Scientist: The target is a DUF2703 domain-containing protein from a Deltaproteobacteria bacterium, possibly just one domain, and the binder is a nanobody.

Target: MRKILVEYLRLEKEGNTCSRCASSEDVVKRVVREFSEENPGVEIELKEIPLDEKRIGESNTLRINGKDIKEILKTGEEIKTLCVSGCDMIGGTMYCNSFVYKGKVVDSLPEEMLREALRLVIDKA

Starting nanobody: QVQLVESGGGLVQAGGSLRLSCVVSGSISSYYENGWYRQAPGKQRELVAAISFDGEKYYVDSVKGRFTISKDNAKKTVYLQMNSLKPEDTADYFCNLHPVIGRPGEVWGQGTQVTVSS

Structure prediction before any mutation:
Amino acid sequence: MRKILVEYLRLEKEGNTCSRCASSEDVVKRVVREFSEENPGVEIELKEIPLDEKRIGESNTLRINGKDIKEILKTGEEIKTLCVSGCDMIGGTMYCNSFVYKGKVVDSLPEEMLREALRLVIDKA
Amino acid sequence: QVQLVESGGGLVQAGGSLRLSCVVSGSISSYYENGWYRQAPGKQRELVAAISFDGEKYYVDSVKGRFTISKDNAKKTVYLQMNSLKPEDTADYFCNLHPVIGRPGEVWGQGTQVTVSS
């Protein structure tokens, strides 16, 4: 049984998060479930980690076994973009993590990106 | 080496309209975000509107429905269309630019004054 820890970090205020984080979290939950079903020898533990406003800069972060997904996929660069719904939530400017996938900057975690990262982790000899 | 030049400010009667422009010059990547801020005398500079690199727009509550931020990538120009102006909108208006990738911080323009008479 291979055990994998997936951690998803997002801002939480009054039980809510920003729209990009909500979208990323939905992708994470679904892909983790589906990937486990497709790979019976793998057990994935998902931890959804709420952040307060002091840790806004870590919002929309995904880690697999302690490593950031950007490090696993070797996409490297720290990318932060304006989080419009987050600005509405906190009444001010909010920048949080975004992703680079297939040469494009995207706000929400792409399903294919997570699947690729999980495959790399389980294929490690 | 990136510069921002605002224009379009002036004196206008309450209920009137103005369109502010912010021209971006210099060498910059295609991934950047823009905001309009304002500062009234004796007050802190506050965000008015912002446009993300992919075109999503944010407005503070006091200007929602009256102001529109937009961007013309071909002209490297950011606009703020201000309608139904109120005396409370009187301020210096500043354009800024945020690189999306963790490069040097924000770039600011010199500002343009908007005065709304009652």
């Amino acid at each position: 049984m291979r055990k994998i820890l997936v951690e998803y970090l997002r801002l939480e205020k009054e039980g809510n998060t920003c729209s990009r984080c909500a979208s990323s979290e939905d992708v994470v939950k679904r892909v983790v479930r589906e990937f486990s079903e497709e790979n019976p020898g793998v057990e994935i533990e998902l931890k959804e980690i709420p952040l307060d406003e002091k840790r806004i800069g870590e919002s929309n972060t995904l880690r697999i076994n302690g490593k950031d997904i950007k490090e696993i996929l070797k996409t490297g660069e720290e990318i932060k973009t304006l989080c419009v719904s987050g600005c509405d939530m906190i009444g001010g400017t909010m920048y949080c993590n975004s992703f680079v996938y297939k040469g494009k900057v995207v706000d929400s975690l792409p399903e294919e990106m997570l699947r690729e990262a999980l495959r790399l982790v389980i294929d490690k000899a | 080496q990136v510069q921002l030049v605002e224009s379009g400010g002036g004196l206008v009667q309450a209920g009137g309209s103005l369109r502010l422009s912010c021209v971006v010059s210099g060498s910059i990547s295609s991934y950047y975000e823009n905001g309009w801020y304002r500062q009234a005398p004796g007050k802190q500079r506050e965000l008015v509107a912002a446009i993300s690199f992919d075109g999503e727009k944010y407005y503070v509550d006091s200007v929602k429905g009256r102001f529109t931020i937009s961007k013309d990538n071909a002209k490297k120009t950011v606009y703020l269309q201000m309608n139904s102006l109120k005396p409370e909108d009187t301020a210096d208006y500043f354009c800024n630019l945020h690189p999306v990738i963790g490069r040097p911080g924000e770039v600011w323009g010199q500002g343009t004054q908007v005065t709304v008479s009652s």

Where is the site?

Colleague: It spans the target's strand residues K80 to L82, Y95 and V105, helical V84, C87 and D88, and nearby loops. Numbering is sequential along each chain, not by an antibody scheme. The structures and binding effects are all computed, so they are plausible estimates rather than measurements.

Scientist: The best design so far is our template. What about Y58K with I101M? Y58 in CDR2 lies against target V84, C87 and D88, while I101 in CDR3 grazes target I79.

Colleague: That variant ranks lower and has no reliable placement. Lysine may cover the helix less well than a flat ring, though either substitution could be responsible.

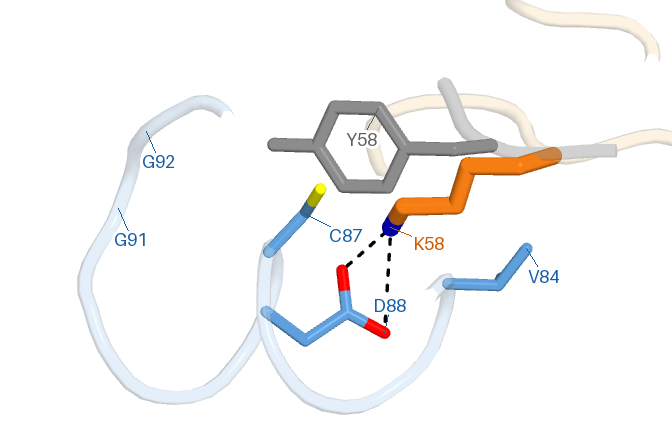
Y58K beside target V84, C87 and D88, with the old side chain gray, the new one orange and target residues blue. The close-ups each come from a single predicted structure, whose polar contacts are dashed; some don't hold up in repeat predictions, and the text doesn't count them.

Scientist: And F53Y with Y58E? F53 in CDR2 rests on target T81, V105 and D107, and Y58 on the helix.

Colleague: It is predicted to bind worse, with an uncertain pose. Glutamate would bring negative charge near target D88, a plausible cause, but its effect isn't isolated.

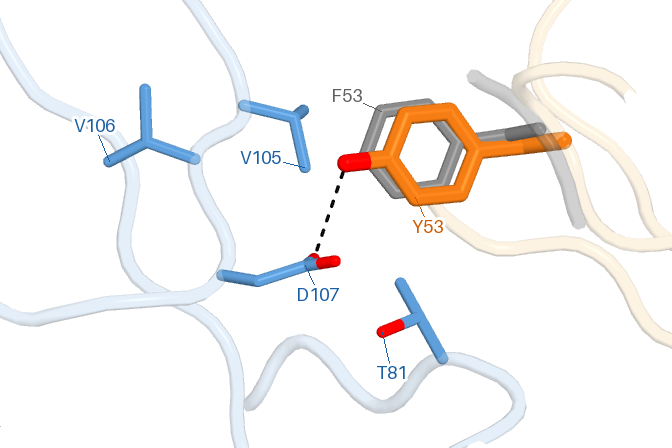
F53Y beside target T81, V105 and D107.

Scientist: What about E33D with D54R? E33 in CDR1 touches target T81 and L82, hydrogen-bonding to the L82 backbone. D54 in CDR2 sits near the likewise negative target D107.

Colleague: It ranks about level, so the template stays. D33 keeps the backbone bond and trades T81 for Y95. R54 forms a salt bridge with D107 and bonds to the target's V105 backbone. Binder H98 gains target K80, but Y58 loses V84, so gains and losses may cancel.

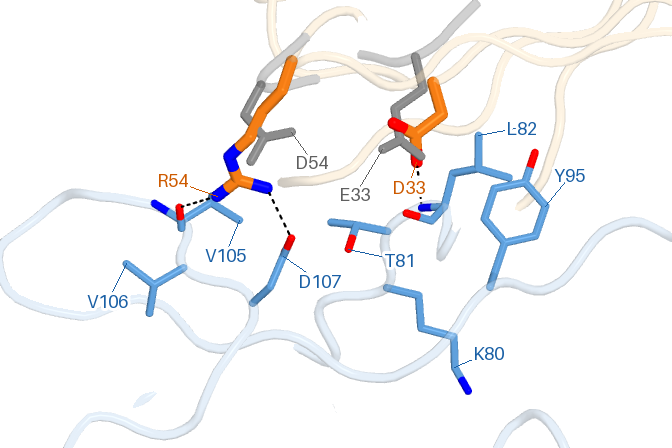
E33D and D54R near target L82, Y95, V105 and D107.

Scientist: Take S52T with F53Y. In CDR2, S52 touches target L82, and F53 covers T81, V105 and D107.

Colleague: This is predicted to bind better and becomes the template. T52 still meets L82. Y53 keeps the ring contacts and adds hydrogen bonds to D107 and the backbone at V105 and D107, while binder E56 no longer sits near D107's charge. The hydroxyl probably helps, though threonine may contribute. This also points to Y58E as the earlier problem.

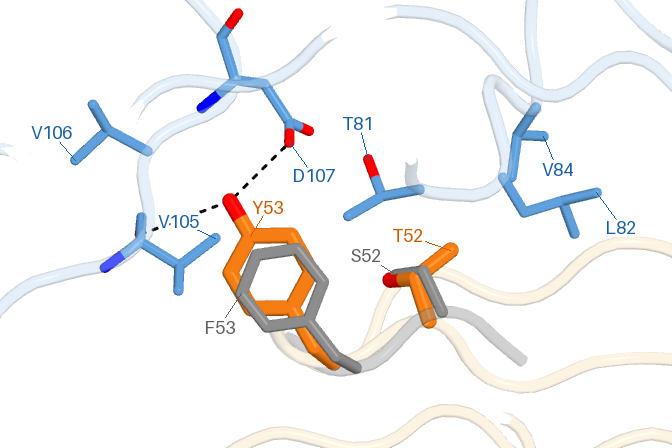
S52T and F53Y beside target L82, T81, V105 and D107.

Scientist: How about E33R with Y53W? E33 holds the target's L82 backbone, and Y53 bonds around target D107.

Colleague: It ranks far lower, and the pose is unresolved. Arginine cannot accept a hydrogen bond as a carboxylate does, and tryptophan is bulkier and lacks the hydroxyl. Either could disrupt the fit.

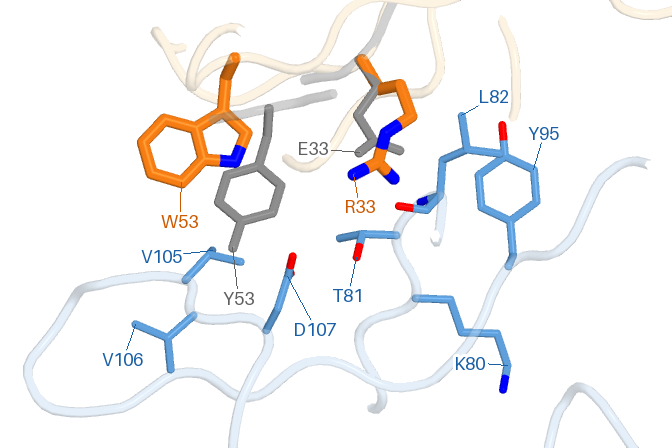
E33R and Y53W, laid onto the template's pose, near target L82, V105 and D107.

Scientist: And A50Y with Y53F? A50 in CDR2 only brushes target L82, while Y53 bonds to target D107 and nearby backbone.

Colleague: The variant is inferior by the score. Y50 reaches target L82 and Y95, but F53 keeps only the packing, and binder E56 is near D107 again. That supports a role for the hydroxyl, although Y50 may carry its own cost.

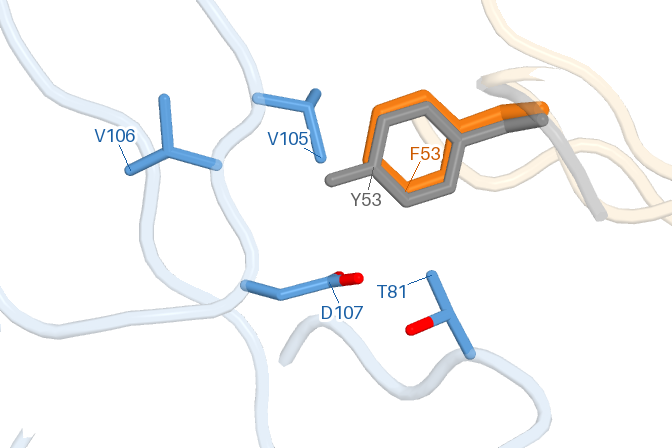
Y53F beside target T81, V105 and D107.

Scientist: What happens with Y31R and A50I? Y31 in CDR1 leans on target V105, and A50 skims L82.

Colleague: Predicted binding is much worse, with no dependable pose. A charge may suit nonpolar V105 poorly, or branched isoleucine may crowd a space that fits alanine.

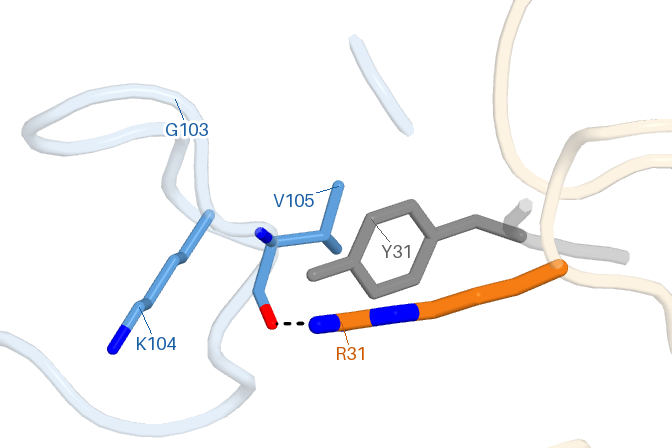
Y31R near target G103, K104 and V105.

Scientist: Consider T52D with Y58A. T52 touches target L82, and Y58 rests on V84 and C87.

Colleague: It ranks far lower and cannot be placed with confidence. Putting a charge beside leucine and removing the ring from the helix could each weaken the nonpolar packing.

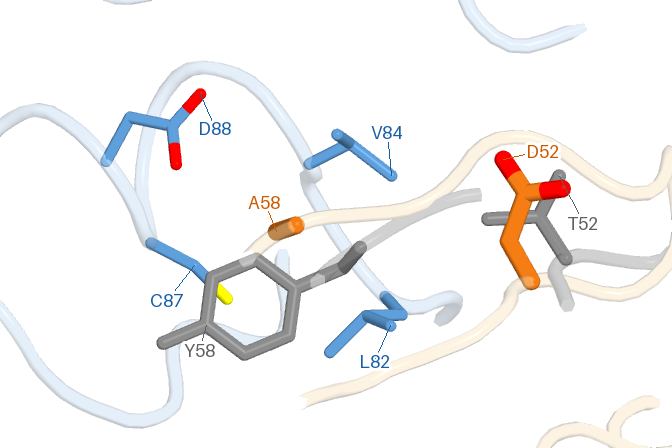
T52D and Y58A near target L82, V84, C87 and D88.

Scientist: What about D54R with R103H? D54 is near target D107, and R103 in CDR3 has no consistent partner.

Colleague: This one is predicted to bind worse. R54 only grazes D107, without the salt bridge seen before, H103 brushes target E77, and binder E56 ends up near D107. An opposite charge nearby apparently doesn't guarantee a useful pairing.

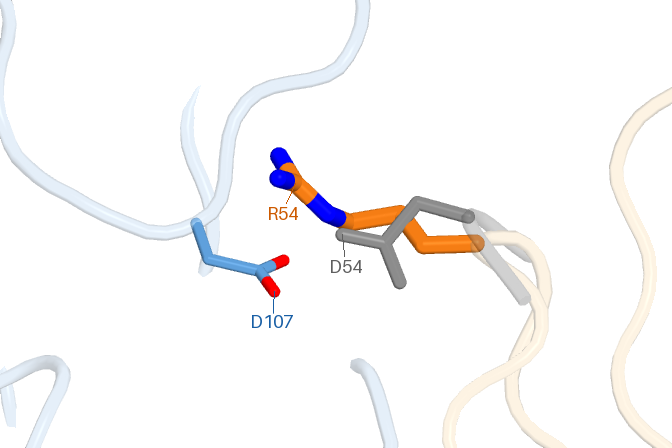
D54R beside target D107.

Scientist: And Y31R with A50L? Again, Y31 lies on target V105 and A50 just reaches L82.

Colleague: It is inferior by the score. R31 hardly meets V105, while L50 settles against L82. Binder Y37, L47 and I101 gain target T93, G92 and I79 respectively, but binder K64 loses its salt bridge to D88. Those losses may outweigh the gains. Since R31 is shared, isoleucine at 50 appears more disruptive than leucine.

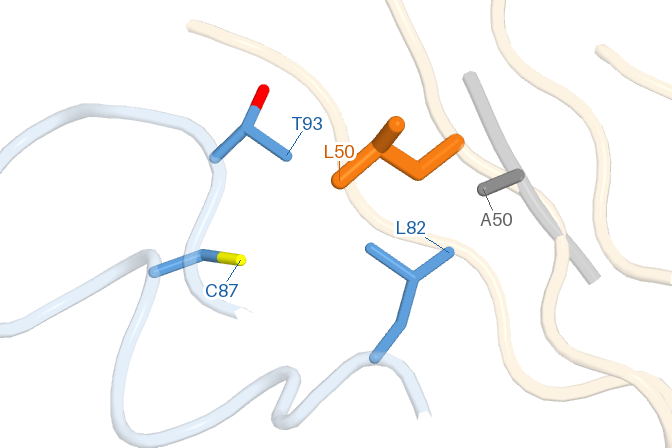
A50L near target L82, C87 and T93.

Scientist: How does Y31F with V100I fare? Y31 touches target V105, and V100 in CDR3 touches T81.

Colleague: It ranks higher and becomes the template. F31 has no lasting contact, whereas I100 spans target I79, T81 and V105. Binder Y37 bonds to target T93, and I101 shifts from V105 to I79. The larger side chain at 100 probably fills this mostly nonpolar patch better, though it isn't tested alone.

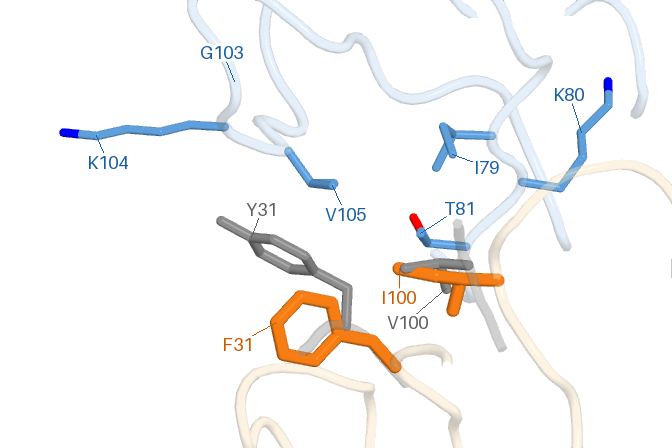
Y31F and V100I near target I79, T81 and V105.

Scientist: What about I100D with R103I? I100 covers that patch, and R103 has no regular contact.

Colleague: The variant is far inferior by the score, and its pose is doubtful. Burying aspartate against target I79 and V105 is likely costly, though R103I could also disturb the loop.

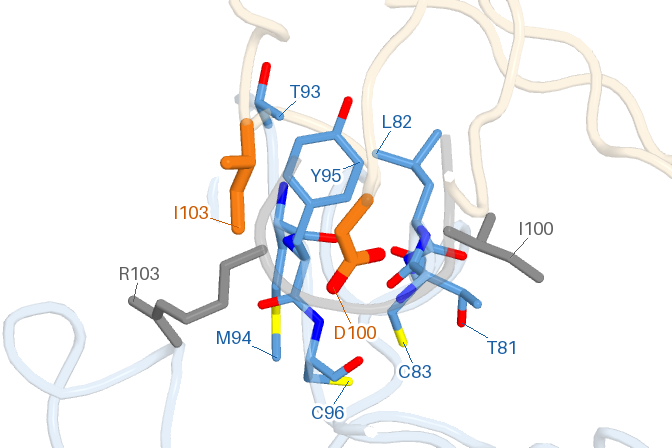
I100D and R103I, laid onto the template's pose, with target T81, L82 and Y95.

Scientist: And T52W with Y53N? T52 meets target L82, while Y53 lies on T81 and V105 and bonds to D107.

Colleague: It is predicted to bind much worse, with no trustworthy placement. Tryptophan may be too large at 52, and asparagine too short to replace the ring and its hydroxyl.

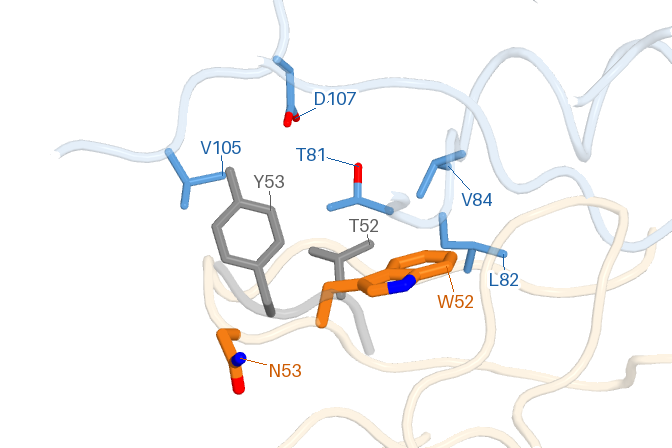
T52W and Y53N, laid onto the template's pose, near target L82, V105 and D107.

Scientist: Take T52I with Y59G. T52 sits against target L82, and Y59 in CDR2 only skirts D88.

Colleague: That ranks far lower. I52 touches both L82 and V84, and G59 has no stable contact. Binder F31 gains V105 and Y58 bonds to D88, but Y37 and L47 lose target T93, and E56 loses V84. The contacts don't explain so large a drop, though glycine might loosen the nanobody's strand.

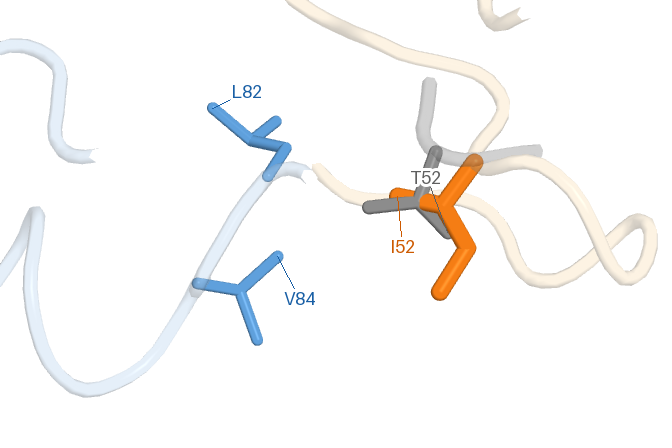
T52I beside target L82 and V84.

Scientist: What about D54N with I101N? D54 is close to target D107, and I101 rests on I79.

Colleague: It is superior by the score and becomes the template. N54 lightly touches D107, N101 brushes the target's E77, E78 and I79, and binder H98 gains a hydrogen bond to the K80 backbone. Removing the repulsion at 54 may help, as may a polar residue beside that acidic loop.

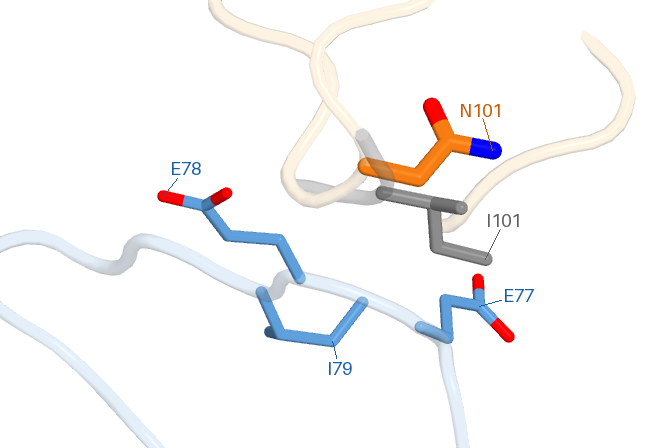
I101N beside target E77, E78 and I79.

Scientist: And Y53H with Y58R? Y53 covers target T81, V105 and D107, bonding to D107, and Y58 covers V84, C87 and D88.

Colleague: It is predicted to bind far worse. H53 keeps T81, V105 and the hydrogen bond but no longer packs against D107, and R58 keeps only V84. Binder L47, T52 and E56 also lose their contacts. Both tyrosine rings may help seat the surrounding surface.

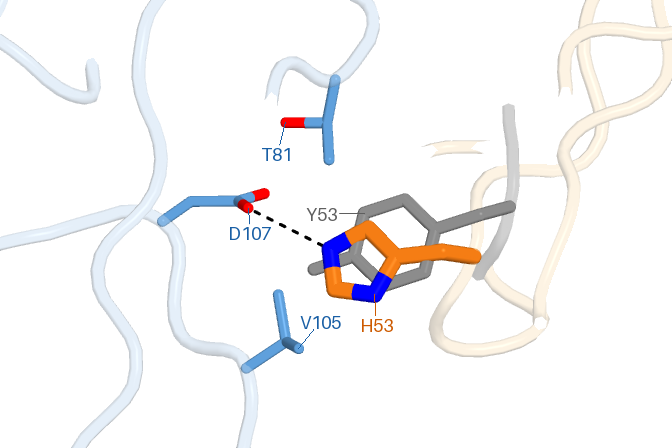
Y53H beside target T81, V105 and D107.

Scientist: So which design is best overall?

Colleague: The one carrying Y31F, S52T, F53Y, D54N, V100I and I101N. It ranks far above the start, with a confidently predicted interface.

Final nanobody: QVQLVESGGGLVQAGGSLRLSCVVSGSISSFYENGWYRQAPGKQRELVAAITYNGEKYYVDSVKGRFTISKDNAKKTVYLQMNSLKPEDTADYFCNLHPINGRPGEVWGQGTQVTVSS

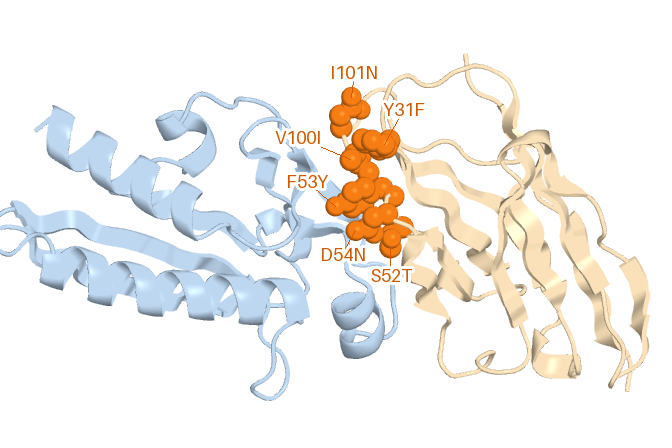
The final complex, with the target pale blue, the binder pale orange and side chains that differ from the start as orange spheres.

Scientist: What does this target want from a binder?

Colleague: Substitutions came in pairs, so individual preferences are inferences. The predictions favor tyrosine at 53, covering target T81 and V105 while bonding to D107, and tyrosine at 58 against the helix. They favor isoleucine at 100 across target I79, T81 and V105, a small residue such as threonine at 52 beside L82, and neutral asparagines at 54 and 101.

Polar contacts complete the modelled interface. Binder E33 and H98 bond to the target backbone at L82 and K80, Y37 to T93 and E106 to Y95, and K64 pairs with D88.

The predictions argue against replacing either key tyrosine, enlarging A50, putting bulk at 52 or glycine at 59, and placing charges at 31, 52 or 100, beside the target's nonpolar side chains.